Designing a minibinder against GldH

How can a small protein hold on to a surface made of exposed strands and the loops beside them? Such a site mixes greasy side chains, charged ones and backbone groups that already hydrogen-bond with water, and a binder must make up for the water it displaces. Here the target is the gliding motility lipoprotein GldH from a Flavobacteriaceae bacterium, and the binder has 65 residues.

Target sequence: MRGFSFILITFFVLILSCKDEDTLYSSHIETKGAWLKNEPIKASLEINESPIDIYLILKLNEDYPFSNIYLLSNISSPDLKITDTISFKFDYSKNKSLLSRQMRIKTFRIPIHKNMNLNERTSVEISHAVRFIDSTRPVMKLEGILDVGILVNKSNEEI

Starting binder: MKVEKIDDEEYAEFYLVIDDSGKPKYILMKPKNSSLGKSNVVVAYAGLSDDKELFERAKEVIEKQ

In silico complex, binder last:
């Protein structure tokens, strides 16, 4: 039985080794097939490491009607307030070879901030800012988004 | 070119850009209280074409706000 337990422990260690050790925070919400404009994704970060990178993670299906997404990020702490706008173009071309039914669901990692210094408890709030071009009104119910997440990584050393 | 403020949200202002022919071309957003020191006026929606000259002129008008 010891050889059996050793194999199990080795397998468990290999699984743990596949985790991204640069990940400092990860959370997500499952939407009900649409991301509501009045329901931003929020995170409260208590991270002592700097610098960090912040990403938005989107899972889309074929119901998403646009080639782009537009985002507002608000990052705040007692000493810092950053509000930014992000325009991201979805590039489906590099996934052409995966044209099965299940490949119609795509996950995108959208850079929000790179090389950001955090020293205190920090609030992150990200919402979409998509509008109809003809009416100019907000898309209150942005259909075709299945999941919205915030990912915070330790920044690369090249900085 | 016309640039009209169409909305004023908690974190951003939104502007409609209309070309000389009266066609809507862009919706641009300007973030409030950015501490990055750069202009962050970005496209929130592009209409009929990618008109870089129109975009840059509209951006300058919005940044003077």
């Amino acid at each position: 039985m010891r050889g059996f337990s050793f194999i199990l422990i080795t397998f468990f260690v290999l699984i743990l080794s596949c985790k991204d050790e640069d990940t400092l925070y990860s959370s997500h919400i499952e939407t009900k097939g649409a991301w509501l404009k009045n329901e931003p994704i929020k995170a409260s970060l208590e991270i002592n490491e700097s610098p960090i990178d912040i990403y938005l993670i989107l899972k889309l299906n074929e119901d998403y009607p646009f080639s782009n997404i537009y985002l507002l990020s608000n990052i705040s702490s007692p000493d810092l307030k950053i509000t930014d706008t992000i325009s991201f173009k979805f590039d489906y071309s590099k996934n052409k070879s995966l044209l099965s039914r299940q490949m119609r669901i795509k996950t995108f990692r959208i850079p929000i901030h790179k090389n950001m210094n955090l020293n205190e408890r920090t609030s992150v709030e990200i919402s979409h800012a998509v509008r109809f071009i003809d009416s100019t009104r907000p898309v209150m119910k942005l259909e075709g988004i299945l999941d919205v997440g915030i990912l915070v990584n330790k920044s690369n050393e090249e900085i | 070119m016309k640039v009209e403020k169409i909305d004023d949200e908690e974190y951003a202002e939104f502007y409609l850009v209309i070309d000389d022919s009266g066609k809507p071309k862009y919706i641009l957003m300007k973030p409030k209280n950015s501490s990055l020191g750069k202009s962050n006026v970005v496209v929130a929606y592009a209409g009929l074409s990618d008109d870089k000259e129109l975009f840059e002129r509209a951006k300058e008008v919005i940044e003077k706000q």

Every structure and outcome here is computed, and none is measured in a laboratory. Each trial mutates the best design so far and is compared with it.

What happens when the binder's isoleucine 27 is changed to aspartate?

Prediction: The variant is expected to bind more weakly. Ile27 sits in the third strand, against target Arg131, Ile133 and Thr136, and with aspartate no reliable pose emerges. A nearby arginine might seem to invite an acid, but the charge probably cannot make up for the lost nonpolar packing.

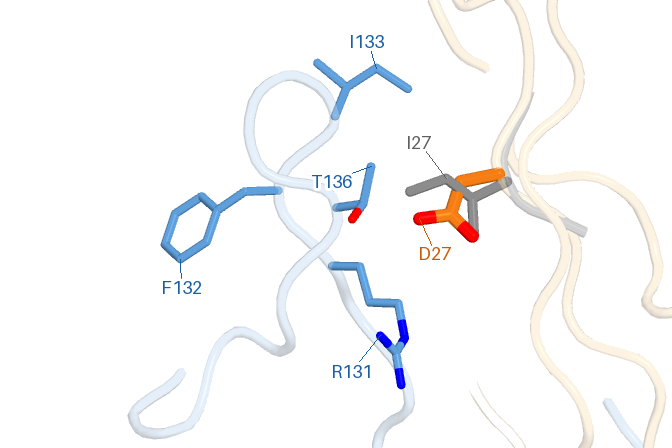
Isoleucine 27 to aspartate, overlaid on the earlier pose near Arg131, Ile133 and Thr136, with the old side chain gray, the new one orange and target residues blue. Dashes in these pictures mark polar contacts in a single prediction; the text counts only contacts that most of the models share.

What about aspartate 7 to glutamate, leucine 16 to arginine and isoleucine 27 to histidine?

Prediction: The calculation strongly disfavors the set and cannot place the binder with confidence. In the starting design, Asp7 forms a salt bridge with target Arg131, while Leu16 and Ile27 both rest on target Thr136. Adding polar groups to this patch may be the trouble, though no single mutation can be blamed.

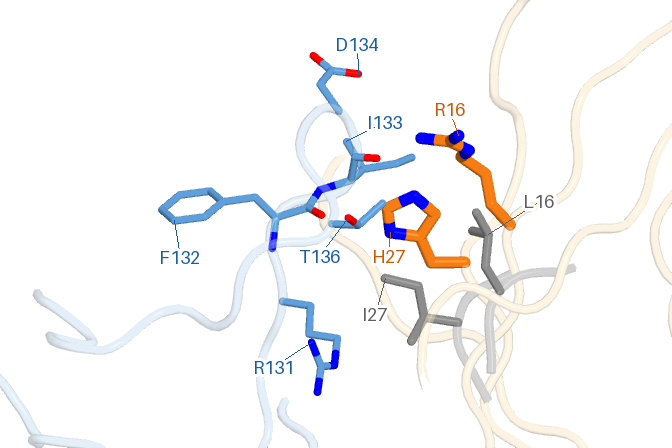
Isoleucine 27 to histidine and leucine 16 to arginine, near target Arg131, Ile133 and Thr136.

How does the binder respond to leucine 36 to methionine with alanine 44 to leucine?

Prediction: The pair is neutral in the calculation and is not kept. Loop residue 36 moves from target Ile82 to Leu80. Leu44 packs against target Tyr70, which alanine only grazes, but binder Val43 loses that ring and Leu16 leaves target Thr136. Gains and losses seem to cancel.

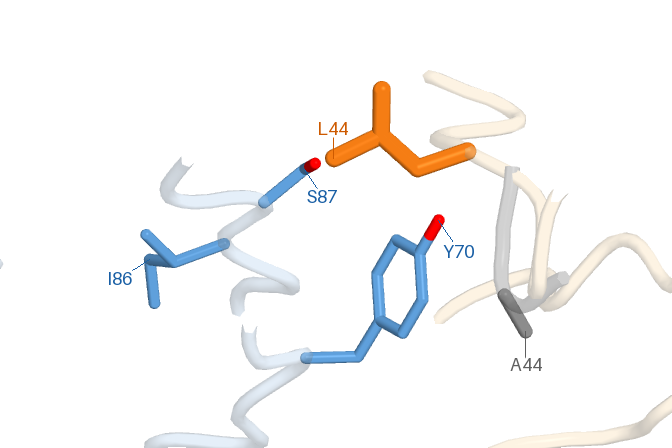
Alanine 44 to leucine near target Tyr70, Ile86 and Ser87, with the old binder overlaid on the new pose.

What does proline 31 to asparagine do?

Prediction: This variant is predicted to bind much more tightly and becomes the best design so far. Pro31, in the third strand, lies against target Thr83 and Thr85. Asn31 packs against Thr83 and Asp84 and hydrogen-bonds to the Thr83 backbone, while binder Ser34 and Asn40 gain bonds to the target backbone at Thr83 and Thr85. Proline cannot donate a hydrogen bond, so asparagine probably suits this exposed strand better and helps its neighbors settle there.

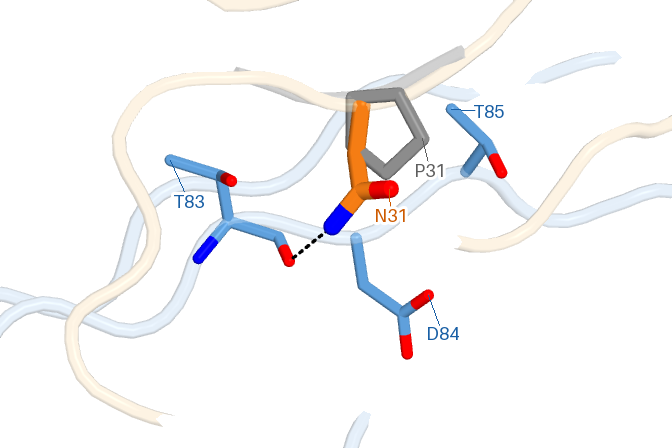
Proline 31 to asparagine beside target Thr83, Asp84 and Thr85.

Does leucine 48 to asparagine make a difference?

Prediction: It is computed to be harmless, with no clear gain, and is set aside. Leu48, in a loop, only brushes target Ser67, and Asn48 finds no lasting partner, so little seems to be at stake. Binder Asn31 adds a hydrogen bond to target Thr83 without shifting the outcome.

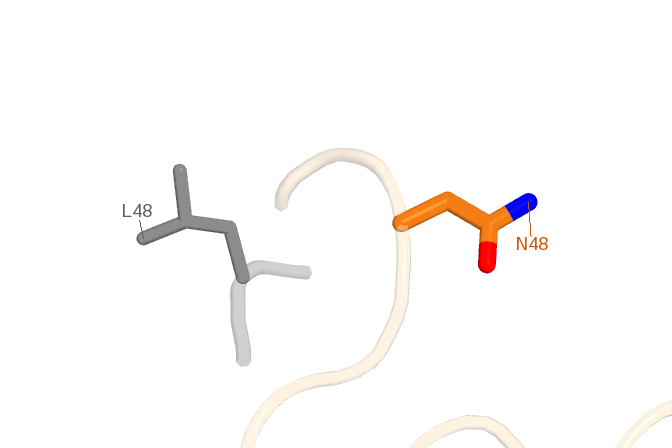
Leucine 48 to asparagine, with the old binder overlaid on the new pose and no target residue close enough to draw.

What comes of tyrosine 26 to phenylalanine with tyrosine 45 to serine?

Prediction: The pair scores far above the best design so far, and both mutations are carried forward. Residue 26 hardly reaches target Ile133 in either form, and residue 45 packs against it in both. Binder Pro24 now also meets Ile133, and Ser34 packs against target Thr83. A smaller residue at 45 may let the binder nestle closer, but these modest contact changes do not fully explain the gain or show which mutation supplies it.

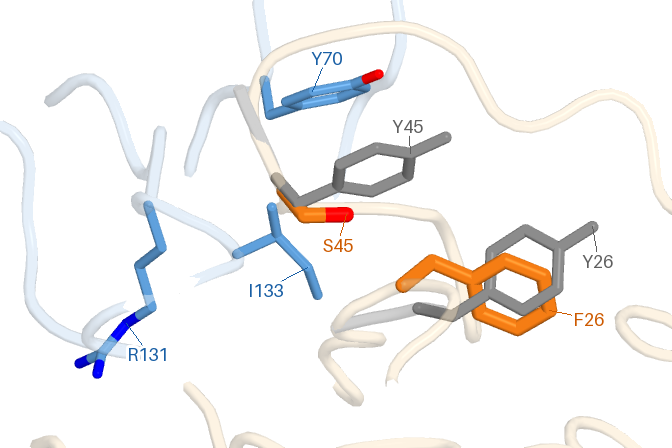
Tyrosine 45 to serine and tyrosine 26 to phenylalanine, near target Tyr70, Arg131 and Ile133.

How does serine 34 to arginine fare?

Prediction: Binding is expected to be much weaker. Ser34, in a loop, hydrogen-bonds to the target backbone at Lys81 and Thr83, whereas Arg34 holds only Thr83, through its own backbone. Binder Asn33 and Ser35 find new partners, but Lys32 and Ser35 lose backbone bonds. A small hydroxyl apparently fits here where a long, positive side chain rearranges the loop.

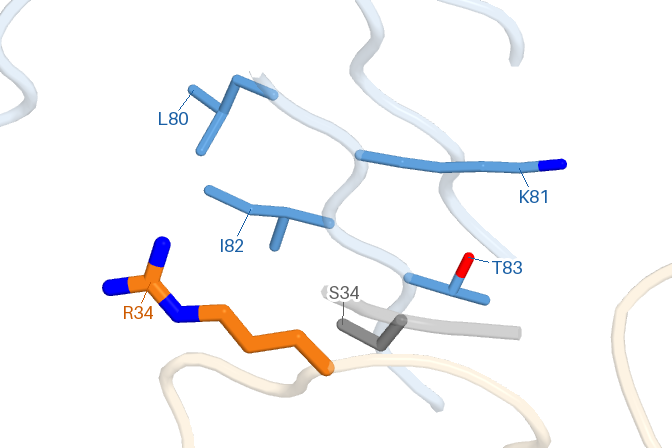
Serine 34 to arginine beside target Leu80, Lys81, Ile82 and Thr83.

What is the effect of lysine 32 to threonine, leucine 36 to isoleucine and alanine 46 to phenylalanine?

Prediction: The combination is predicted to be highly deleterious. Lys32 gives up its backbone bond to target Thr83, and residue 36 loses target Leu80, Lys81 and Ile82. Phe46 keeps target Phe66 and reaches Tyr70, Val130 and Leu142, but lacks alanine's backbone pairing with Arg131. The added nonpolar contact evidently fails to offset losses in both regions.

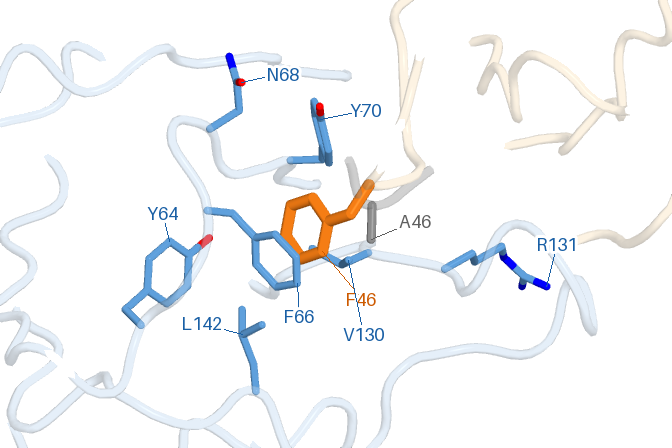
Alanine 46 to phenylalanine among target Phe66, Tyr70, Val130, Arg131 and Leu142.

And tyrosine 11 to alanine with asparagine 33 to glutamine?

Prediction: This pair scores below the best design so far. Tyr11, in a loop, covers target Asn74, Lys81, Thr83 and Glu125, while Ala11 touches Leu72 and Thr83, bonding to the latter through its backbone. Gln33 engages Lys81 and Thr83, which asparagine only skims, but binder Ser34 loses its hold on both. Displacing that serine may be the cost.

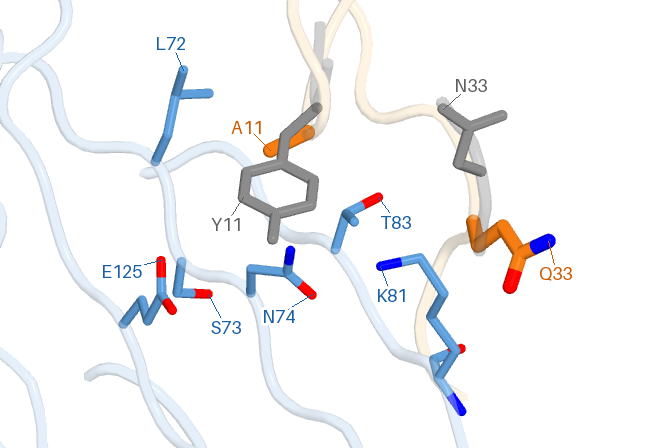
Tyrosine 11 to alanine and asparagine 33 to glutamine, near target Leu72, Asn74, Lys81 and Thr83.

What follows from tyrosine 11 to asparagine, valine 43 to tyrosine and leucine 48 to asparagine?

Prediction: The calculation favors this set, making it the best design so far. Asn11 trades broad ring contact for a hydrogen bond to target Lys81 while still touching Thr83, and binder Glu10 gains a salt bridge to the same lysine. Tyr43 packs against target Tyr70, as valine does, and Asn48 bonds to target Ser67. Since the mutation at 48 is neutral alone on an earlier design, better polar pairing around Lys81 is a plausible source of the gain.

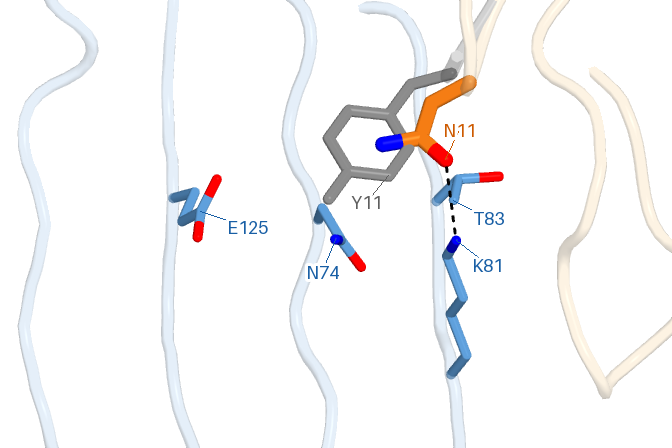
Tyrosine 11 to asparagine near target Asn74, Lys81, Thr83 and Glu125.

What happens with isoleucine 6 to valine, phenylalanine 14 to tyrosine and valine 42 to phenylalanine?

Prediction: Much weaker binding is expected, and the pose becomes uncertain. All three original residues lie in strands: Ile6 against target Thr136, Phe14 against Ala129 and Arg131, and Val42 against Thr85 and Ser87. An added hydroxyl or a bulky ring could crowd these contacts, and a shorter side chain could loosen them, but the effects cannot be separated.

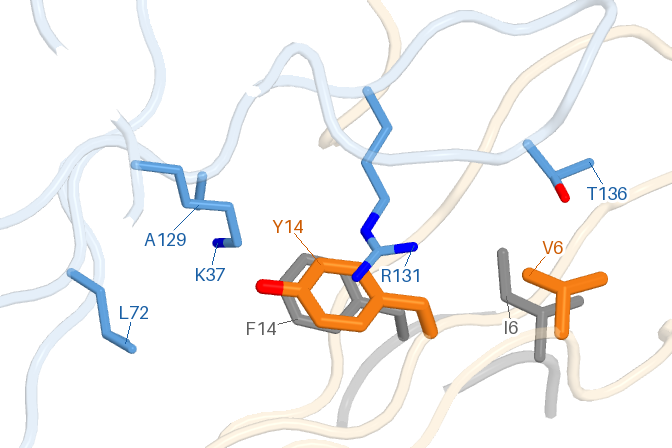
Phenylalanine 14 to tyrosine and isoleucine 6 to valine, near target Ala129, Arg131 and Thr136.

How about phenylalanine 14 to methionine with isoleucine 27 to phenylalanine?

Prediction: The pair is computed to be very harmful, leaving no dependable pose. Phe14 and Ile27 both pack against target Arg131. Since both replacements are hydrophobic too, shape seems to matter here as well as greasiness.

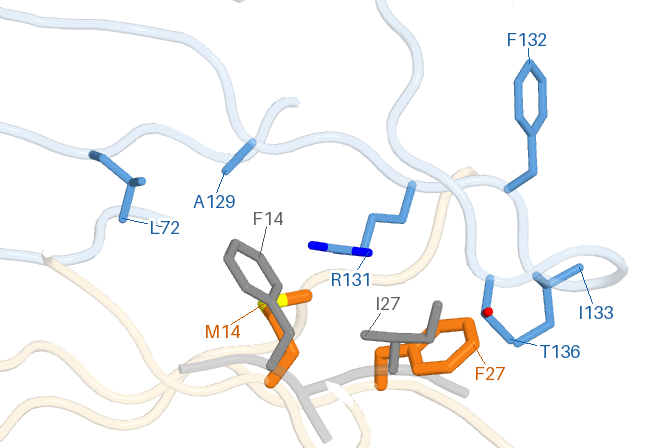
Isoleucine 27 to phenylalanine and phenylalanine 14 to methionine, near target Ala129, Arg131 and Ile133.

What does asparagine 11 to alanine do by itself?

Prediction: The calculation disfavors it. Ala11 touches target Leu72 and Thr83 but cannot make the amide's hydrogen bond to Lys81. Binder Asn31 and Ser34 also lose bonds to Thr83, suggesting that residue 11 helps support the surrounding polar network.

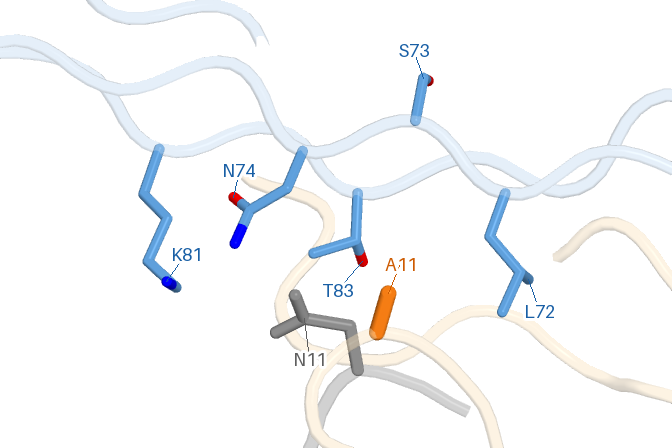
Asparagine 11 to alanine near target Leu72, Lys81 and Thr83.

Where do phenylalanine 26 to isoleucine, asparagine 31 to glutamine and leucine 36 to alanine leave the design?

Prediction: It scores far below the best design so far. Residue 26 stays at the margin of target Ile133. Gln31 keeps the bond to the target's Thr83 backbone but loses the other bond and the packing there. Ala36 no longer reaches target Ile82, and binder Glu10 loses its salt bridge. The longer amide and the missing leucine may both loosen the fit along this strand.

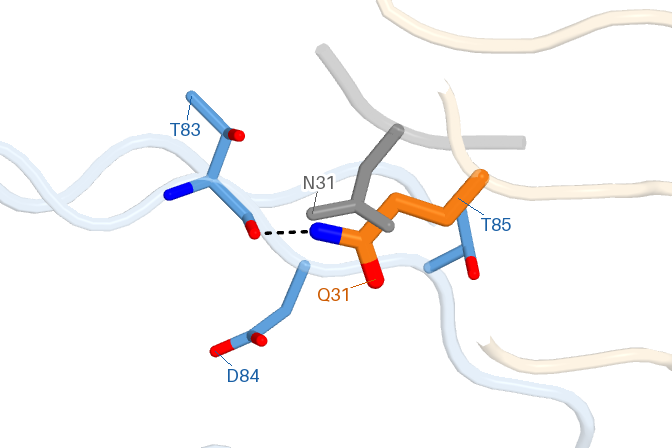
Asparagine 31 to glutamine beside target Thr83, Asp84 and Thr85.

What results from glutamate 10 to tryptophan, alanine 12 to asparagine and phenylalanine 14 to leucine?

Prediction: The set is strongly disfavored, with no trustworthy model of the complex. It removes the charge that pairs with target Lys81, puts a polar group where Ala12 meets target Leu72, and takes the ring away from target Ala129 and Arg131. Any of these could contribute.

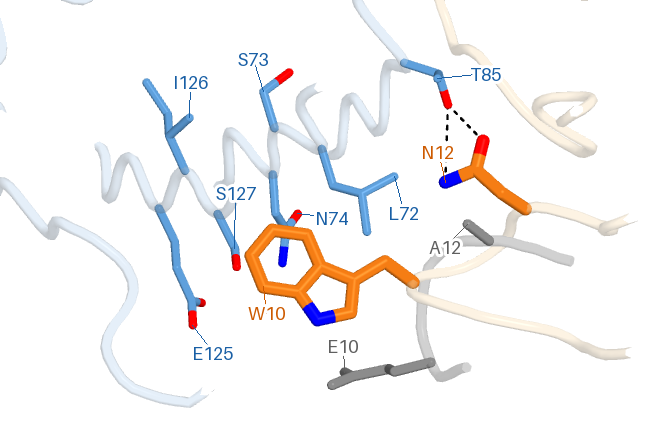
Glutamate 10 to tryptophan and alanine 12 to asparagine, near target Leu72, Asn74 and Glu125.

How does the binder take phenylalanine 26 to aspartate with tyrosine 43 to leucine?

Prediction: Modelled binding is about the same, and the pair is not adopted. Asp26 remains on the fringe of target Ile133, and Leu43 still packs against target Tyr70, so neither position seems to need a ring. Binder Glu10 loses its salt bridge to target Lys81, which suggests that this bridge is dispensable.

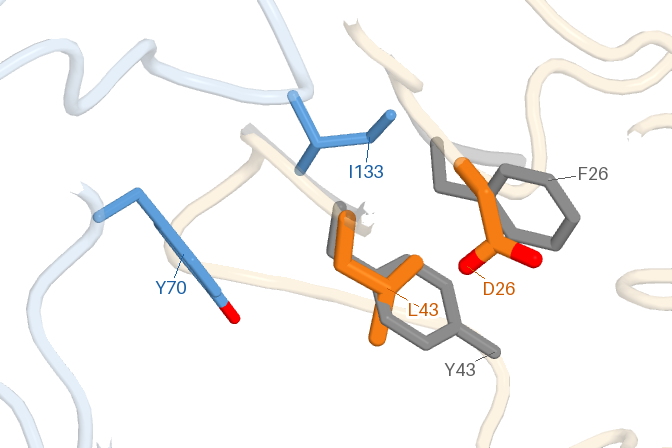
Tyrosine 43 to leucine and phenylalanine 26 to aspartate, near target Tyr70 and Ile133.

What about methionine 29 to arginine, asparagine 40 to leucine and valine 42 to asparagine?

Prediction: These are predicted to be severely deleterious, and no convincing pose remains. Met29 nestles among target Tyr70, Leu72, Thr85 and Ala129, Asn40 hydrogen-bonds to Thr85, and Val42 rests on Thr85 and Ser87. The mutations put polar groups at packing sites and a nonpolar one at a bonding site, probably a poor match on both counts.

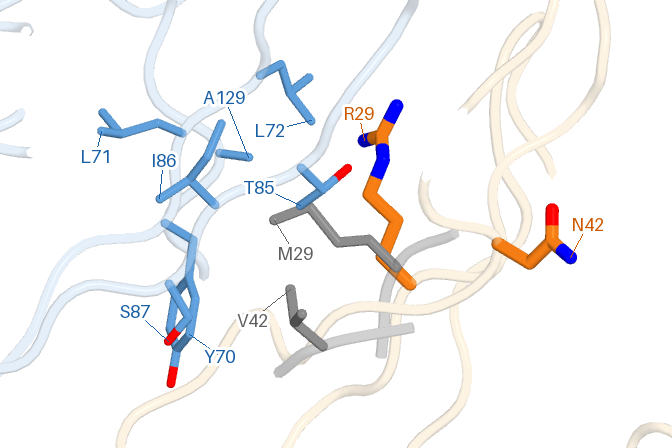
Methionine 29 to arginine and valine 42 to asparagine, near target Tyr70, Leu72, Thr85 and Ser87.

Does asparagine 48 to threonine change anything?

Prediction: The calculation finds it neutral, so Asn48 stays. The hydrogen bond moves from target Ser67 to Tyr70, and binder Ser34 loses its packing against target Thr83. As with leucine earlier, the identity of this peripheral residue seems to matter little.

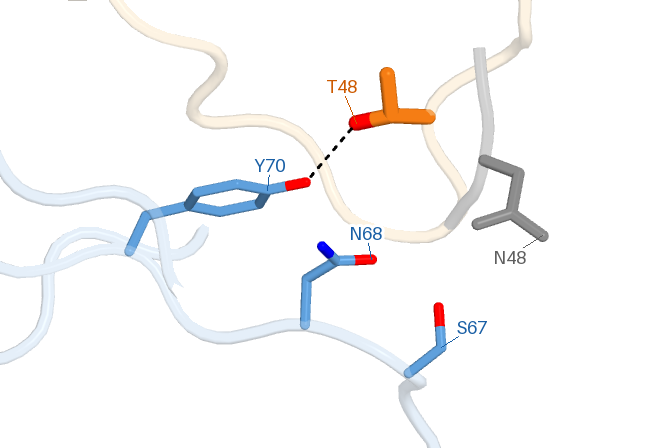
Asparagine 48 to threonine near target Ser67, Asn68 and Tyr70.

The best design overall carries Asn11, Phe26, Asn31, Tyr43, Ser45 and Asn48. It is predicted to bind much more tightly than the starting design, with a confidently modelled interface.

Final binder: MKVEKIDDEENAEFYLVIDDSGKPKFILMKNKNSSLGKSNVVYASAGNSDDKELFERAKEVIEKQ

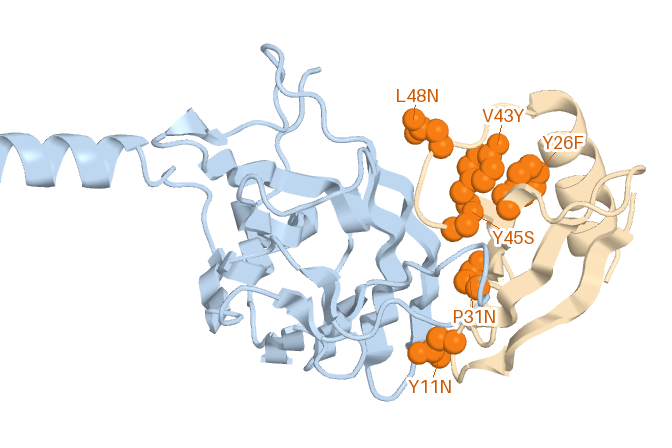
The whole final complex, with the target pale blue, the binder pale orange and side chains that differ from the start as orange spheres.

So what does this target want from a binder? Along its strand from Lys81 to Thr85, the predictions favor compact hydrogen-bonding side chains. The evidence is clearest for binder Asn31, Ser34 and Asn11, with Asn40 bonding alongside and Leu36 covering target Ile82.

Across target Tyr70, Leu72, Ala129, Arg131, Ile133 and Thr136, they favor keeping the fitted nonpolar surface of binder Phe14, Ile27 and Met29, although only position 27 is tested alone. Binder Asp7 and Glu9 pair with Arg131, and Ala44 and Ala46 bond to its backbone. Ser45 is favored together with Phe26, while positions 26, 43 and 48 appear tolerant.

The calculations argue against proline at 31, arginine at 34, alanine at 11 and aspartate at 27, and against new contacts that come at the expense of existing backbone hydrogen bonds.